# Side-chain substitutions in a nanobody against an Actinoplanes SH3 domain-containing protein

The target, an SH3 domain-containing protein from Actinoplanes (possibly just one domain): MRARTGAALAAITLATGGLVATTASPAAASCSHAHSFLDGYIGFISGTDAALRVGPHHTGTACRIVDRAYYGDAAQYHCYTSGSTYNGWSTWTWVYVPSLNKSGWVNDALLYGRGAVEEC

The starting binder, a nanobody: QVQLVESGGGLVQAGGSLRLSCAASGSISGIDVVGWYRQAPGKERELVAAILVSVGPTYYADSVKGRFTISRDNAKNTVYLQMNSLKPEDTAVYYCAAQEYGSGFKYWGQGTQVTVSS

The target's site includes Ile42, Phe44, Gly72 and Ala74 on strands, Pro98 in a helix, and loops bearing Asp39, Tyr41, Tyr71 and Tyr112 through Val117. The nanobody meets it with all three binding loops, CDR1 to CDR3. Numbering is sequential along each chain, not by an antibody scheme.

All structures and binding outcomes here are computed, not measured. Each variant alters the running best, which is initially the starting binder.

## Arginine in place of Leu52, phenylalanine in place of Tyr101

The modelled interface after this pair is far less stable. Leu52 in CDR2 rested against the target's Phe44 and Tyr112, while Tyr101 in CDR3 hydrogen-bonded to the target's backbone at Gly113 and Gly115. The variant cannot be placed reliably, and neither substitution can be singled out.

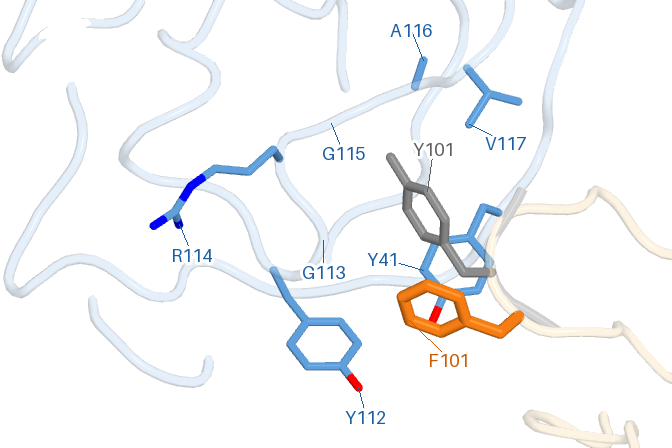
Phenylalanine in place of Tyr101 near the target's Tyr41 and Tyr112 through Val117, with the old side chain gray, the new one orange and target residues blue. The close-ups each come from a single predicted structure, whose polar contacts are dashed; some don't hold up in repeat predictions, and the text doesn't count them.

## Tyrosine in place of Val55, lysine in place of Ser103

The predicted change in binding is a large decrease. Val55 in CDR2 lay against the target's Tyr112, but tyrosine finds no lasting partner. Lysine in CDR3, like serine, only grazes the target's Tyr41. The binder settles differently, perhaps to accommodate the added bulk.

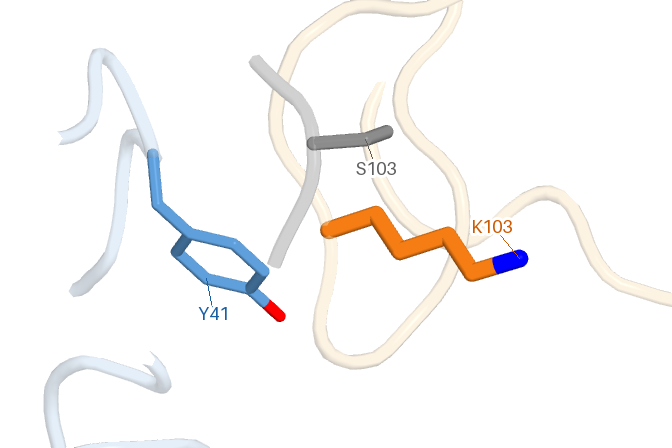
Lysine in place of Ser103, with the target's Tyr41.

## Asparagine in place of Gly104

With this CDR3 substitution, predicted binding holds steady. Glycine hardly reached the target, whereas asparagine touches its Val117 and hydrogen-bonds to its Glu118. Added contacts bring no evident gain, so the starting binder stays.

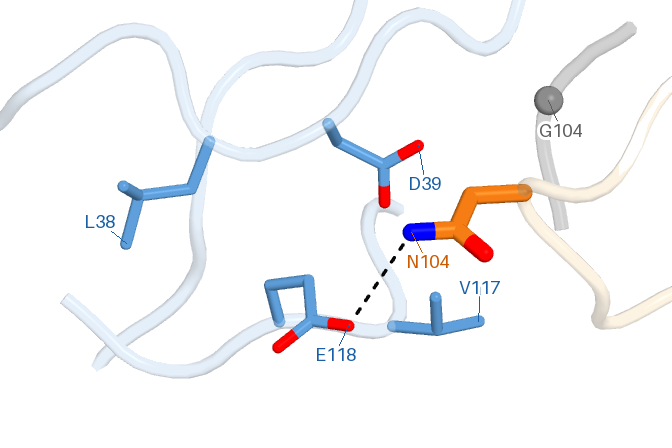
Asparagine in place of Gly104 near the target's Asp39, Val117 and Glu118, with the old binder laid onto the new pose.

## Tyrosine in place of Leu52, methionine in place of Tyr101

This variant is predicted to bind much worse. Tyr52 keeps leucine's partners and adds hydrogen bonds to the target's backbone at Ile42 and Gly43, while methionine gives up Tyr101's bonds. The binder moves, and its Val55 leaves the target's Tyr112. Either substitution could be responsible.

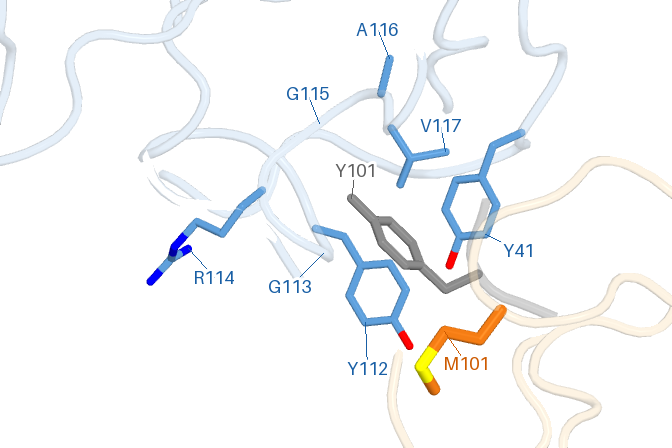
Methionine in place of Tyr101, with the target's Tyr41 and Tyr112 through Val117.

## Lysine in place of Tyr59, threonine in place of Tyr101

These substitutions are expected to weaken binding greatly. Tyr59 in CDR2 covered the target's Ala74 and Pro98, a nonpolar surface that may suit a charge poorly. With Tyr101 also replaced and no dependable pose, the cause remains open.

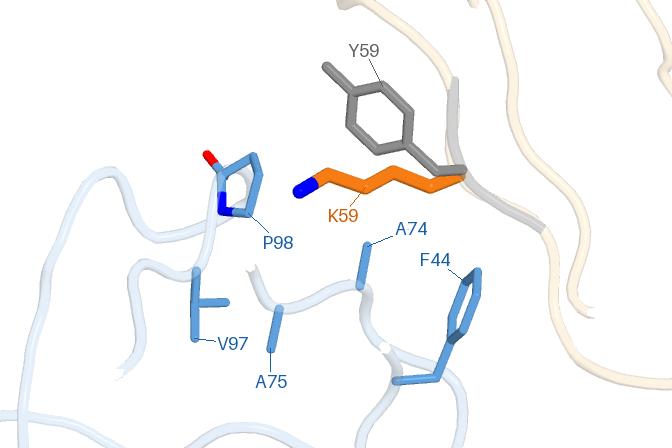
Lysine in place of Tyr59 near the target's Phe44, Ala74 and Pro98, with the variant laid onto the earlier pose.

## Asparagine in place of Gln99

Predicted binding is far worse than that of the running best. Gln99 in CDR3 nestled against the target's Tyr41 and Ile42, hydrogen-bonding to the latter's backbone. Asparagine holds no lasting contact, and the binder repositions. One carbon shorter, it probably cannot deliver its amide to that backbone.

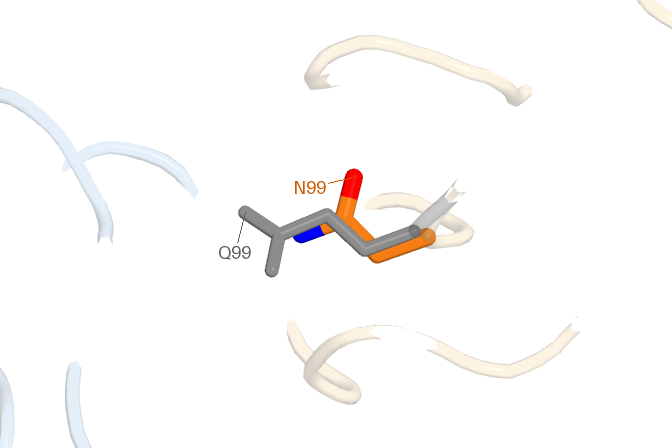
Asparagine in place of Gln99, with the old binder laid onto the new pose and no target residue close enough to draw.

## Isoleucine in place of Asp32

The computed interface is much less stable. Asp32 in CDR1 touched and hydrogen-bonded to the target's Tyr41. Isoleucine's side chain cannot make that bond, which may explain why no convincing pose emerges.

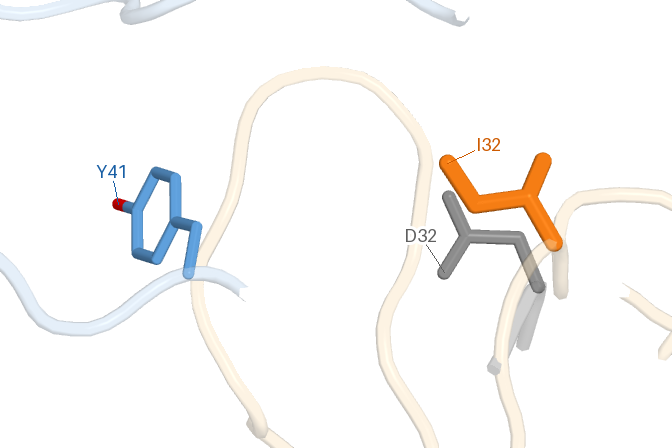
Isoleucine in place of Asp32, with the target's Tyr41.

## Valine in place of Tyr59

Predicted binding decreases. Valine keeps tyrosine's contact with the target's Ala74 but loses Pro98, suggesting that a nonpolar side chain here also needs reach.

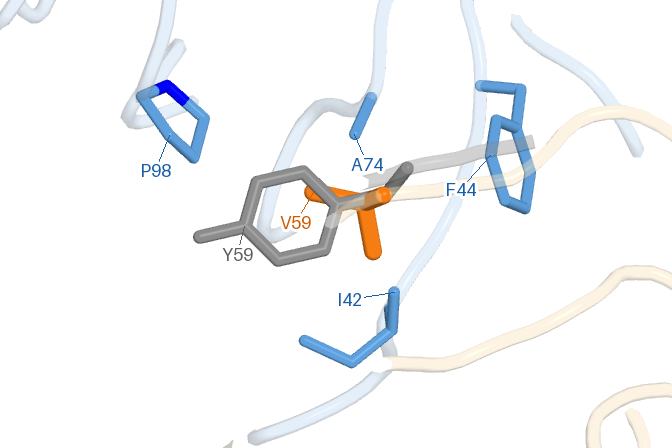
Valine in place of Tyr59, with the target's Ile42, Phe44, Ala74 and Pro98.

## Glutamine in place of Tyr101

When this substitution is introduced, predicted binding improves. Glutamine surrenders tyrosine's backbone hydrogen bonds and only brushes the target's Met1 and Tyr41, while the binder's framework Leu47 gains contact with the target's Ile42. The contacts do not readily explain the gain, but Tyr101's bonds appear dispensable. Gln101 is carried forward.

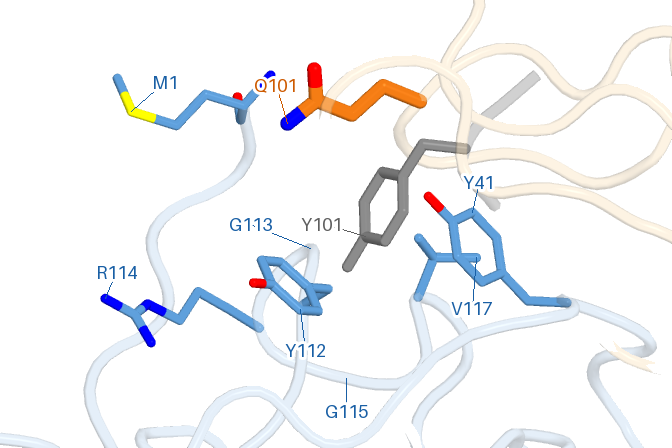
Glutamine in place of Tyr101, with the target's Met1, Tyr41, Tyr112 through Gly115, and Val117.

## Threonine in place of Gln99, histidine in place of Gly102

This variant binds far worse in the model. Neither new CDR3 residue keeps hold of the target, the binder shifts, and its Asp32 loses the bond to the target's Tyr41. Losing Gln99's backbone bond is a plausible cause, though histidine may contribute.

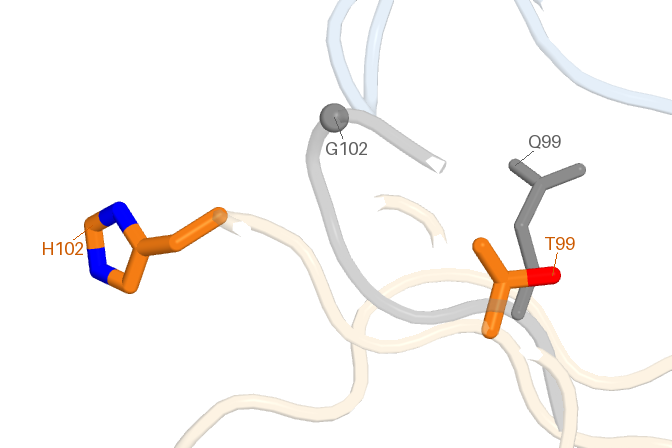
Threonine in place of Gln99 and histidine in place of Gly102, with the old binder laid onto the new pose and no target residue close enough to draw.

## Arginine in place of Gly102

This substitution is expected to weaken binding. Like glycine, arginine merely skims the target's Val117. The binder's Lys106 gains a bond to the target's Gly40 backbone, but its Phe105 leaves the target's Ile42, so the effect may come through loop shape.

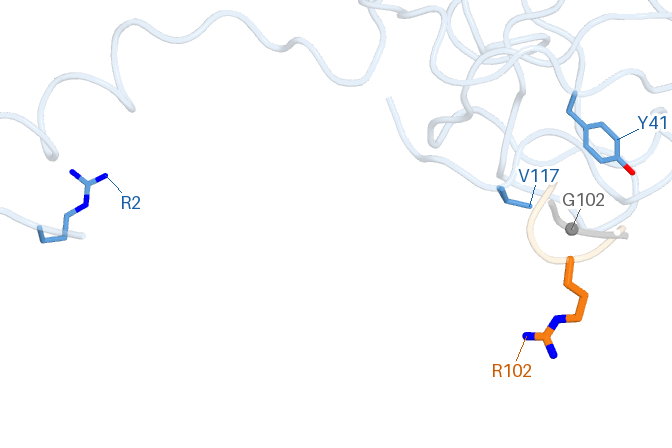
Arginine in place of Gly102, with the target's Arg2, Tyr41 and Val117.

## Isoleucine in place of Tyr59, phenylalanine in place of Gln101

Modelled binding falls far below that of the running best, and no trustworthy pose emerges. Isoleucine may fall short of the target's Pro98, as valine did, but its effect cannot be separated from the phenylalanine's.

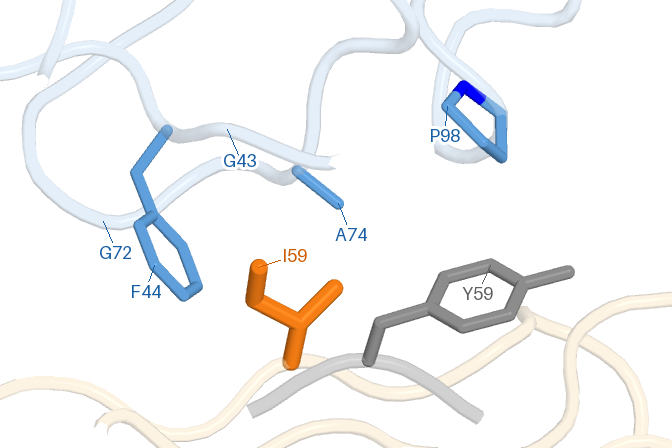
Isoleucine in place of Tyr59, with the target's Phe44, Gly72, Ala74 and Pro98.

## Tyrosine in place of Ala50

The predicted interface is far less stable. Ala50 in CDR2 sat just at the edge of the target's Ile42. The variant has no reliable placement, possibly because a ring overfills that gap.

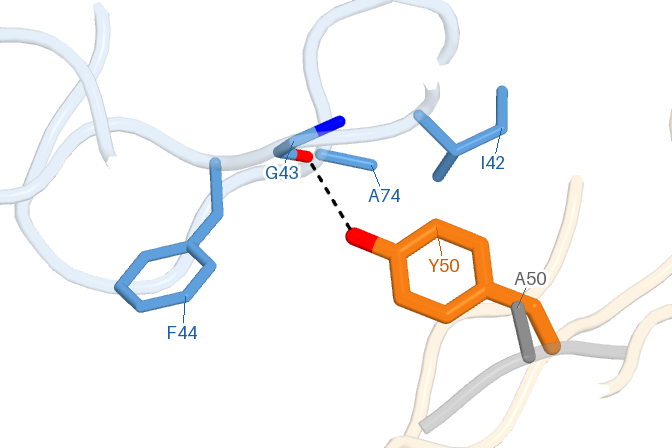
Tyrosine in place of Ala50, with the target's Ile42, Gly43, Phe44 and Ala74.

## Leucine in place of Pro57, histidine in place of Gly104

Predicted binding increases. In CDR2, leucine keeps proline's contacts with the target's Phe44 and Gly72 and adds Tyr71 and Tyr112, aromatic surfaces that suit a nonpolar side chain. Histidine hydrogen-bonds to the target's Glu118, and the binder's Tyr59 gains the target's Phe44. Neither substitution can take sole credit, and both are carried forward.

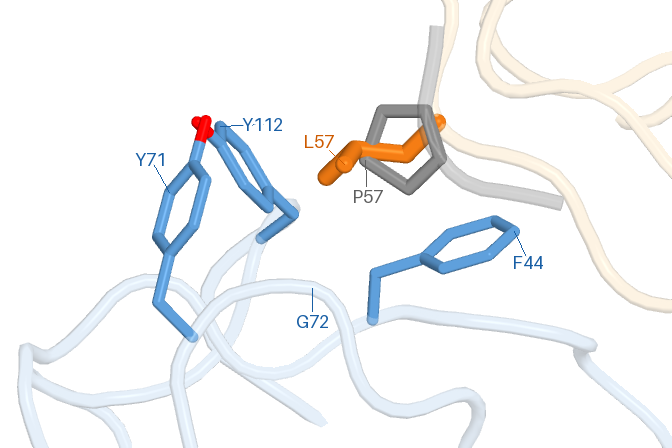
Leucine in place of Pro57, with the target's Phe44, Tyr71, Gly72 and Tyr112.

## Serine in place of Tyr59

With serine here, computed binding declines sharply. It still meets the target's Phe44 and Ala74 but, like valine, misses Pro98, again suggesting that reach matters. The binder's His104 also loses its bond to the target's Glu118.

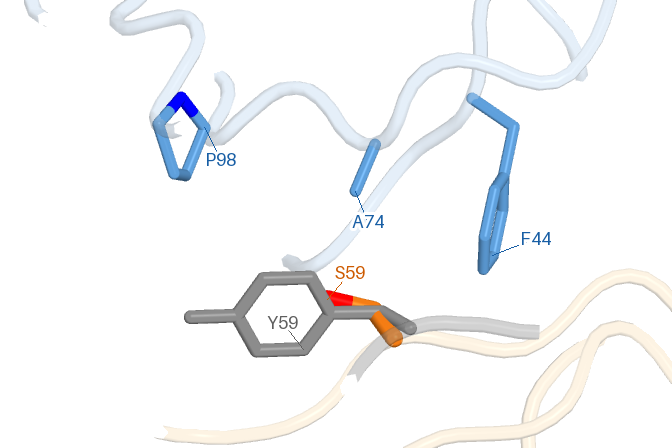
Serine in place of Tyr59, with the target's Phe44, Ala74 and Pro98.

## Arginine in place of Gly102, alongside Leu57 and His104

This variant is predicted to bind better. Arginine still only skims the target's Val117, but the binder's His104 trades the target's Glu118 for a hydrogen bond to Asp39 and contact with Tyr41. Since this substitution fared worse earlier, it probably acts through the surrounding loop, helping once histidine is present. Arg102 is carried forward.

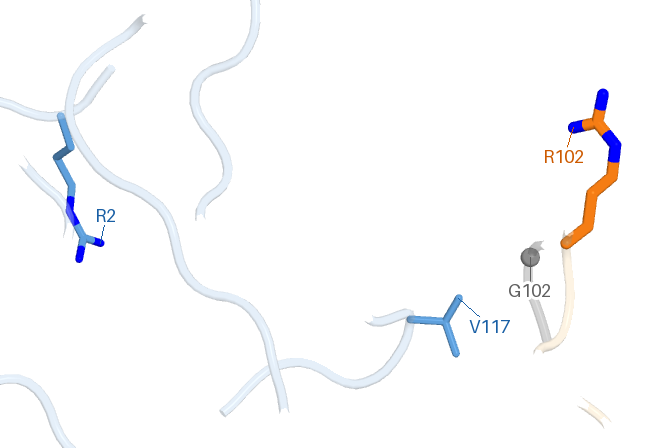
Arginine in place of Gly102, with the target's Arg2 and Val117.

## Tyrosine in place of Leu57

This substitution is expected to weaken binding substantially. Tyrosine adds a hydrogen bond to the target's Tyr71 but loses leucine's contact with Tyr112, and the binder's Tyr59 parts from the target's Phe44. Nonpolar fit seems to outweigh the extra bond.

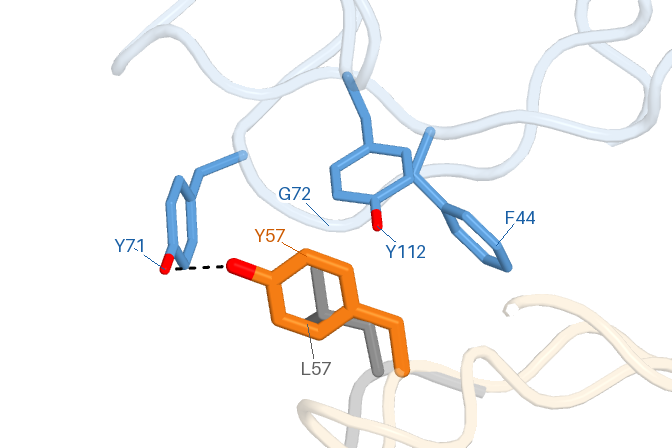
Tyrosine in place of Leu57, with the target's Phe44, Tyr71, Gly72 and Tyr112.

## Phenylalanine in place of Ser103

Predicted binding is on par with that of the running best. Both side chains scarcely reach the target's Val117, so the ring probably has little to offer. Serine stays.

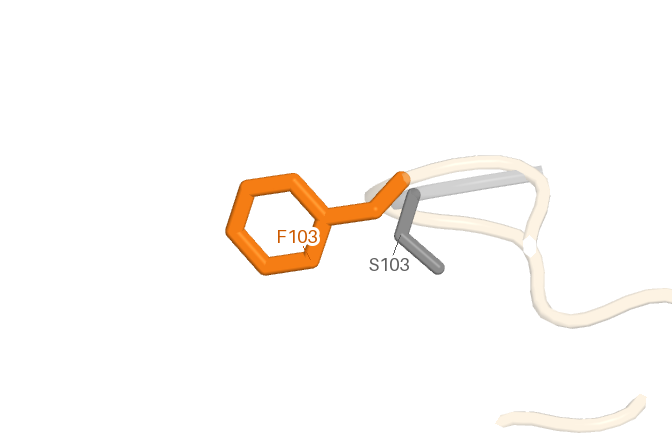
Phenylalanine in place of Ser103, with no target residue close enough to draw.

## Asparagine in place of Gln101

The modelled interface is about as stable as before. Both amides only brush the target's Tyr41, which may be why shortening matters so little here. Glutamine stays.

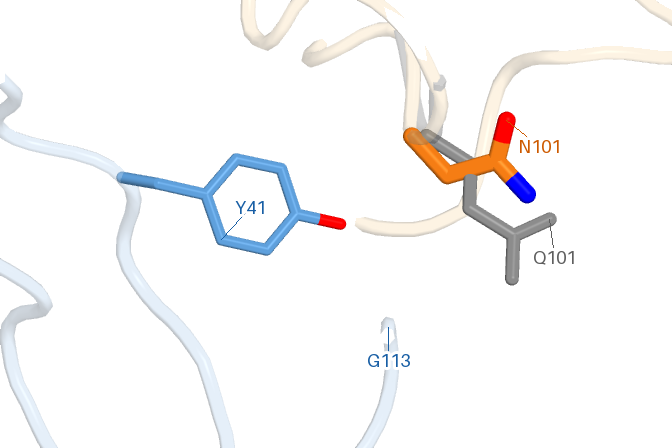
Asparagine in place of Gln101, with the target's Tyr41 and Gly113.

## What the predictions favor against this target

The best design carries Leu57, Gln101, Arg102 and His104, and is predicted to bind far better than the start, with a confidently modelled interface.

Its sequence: QVQLVESGGGLVQAGGSLRLSCAASGSISGIDVVGWYRQAPGKERELVAAILVSVGLTYYADSVKGRFTISRDNAKNTVYLQMNSLKPEDTAVYYCAAQEQRSHFKYWGQGTQVTVSS

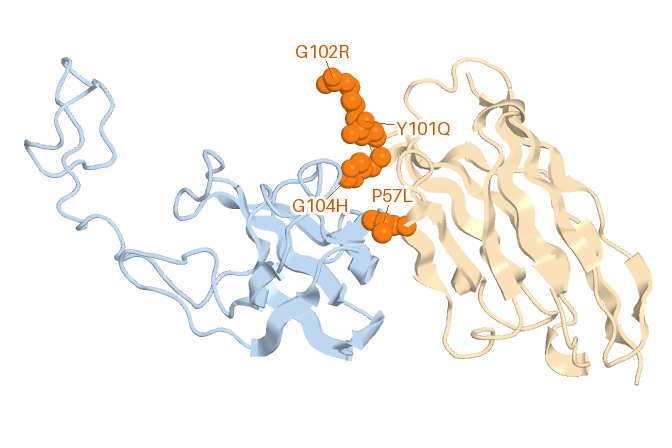
The whole final complex, with the target pale blue, the binder pale orange and side chains that differ from the start as orange spheres.

The predictions favor nonpolar cover for the target's Phe44 and its neighbors, supplied by the binder's Val33, Leu52 and Leu57, with Leu47 against the target's Ile42. Binder position 59 does best with tyrosine, which reaches the target's Pro98.

Around the target's Tyr41, they favor well-placed polar groups: the binder's Asp32 bonding to Tyr41, Gln99 to the Ile42 backbone, and His104 to Asp39. Either amide serves at binder position 101, while arginine at 102 helps only in the design that already has Leu57 and His104.

They disfavor shortening the binder's Gln99 or Tyr59, putting isoleucine at 32, and putting tyrosine at 50 or 57. An extra hydrogen bond appears to be a poor trade if it disturbs the fit around the target's Phe44 and Tyr112.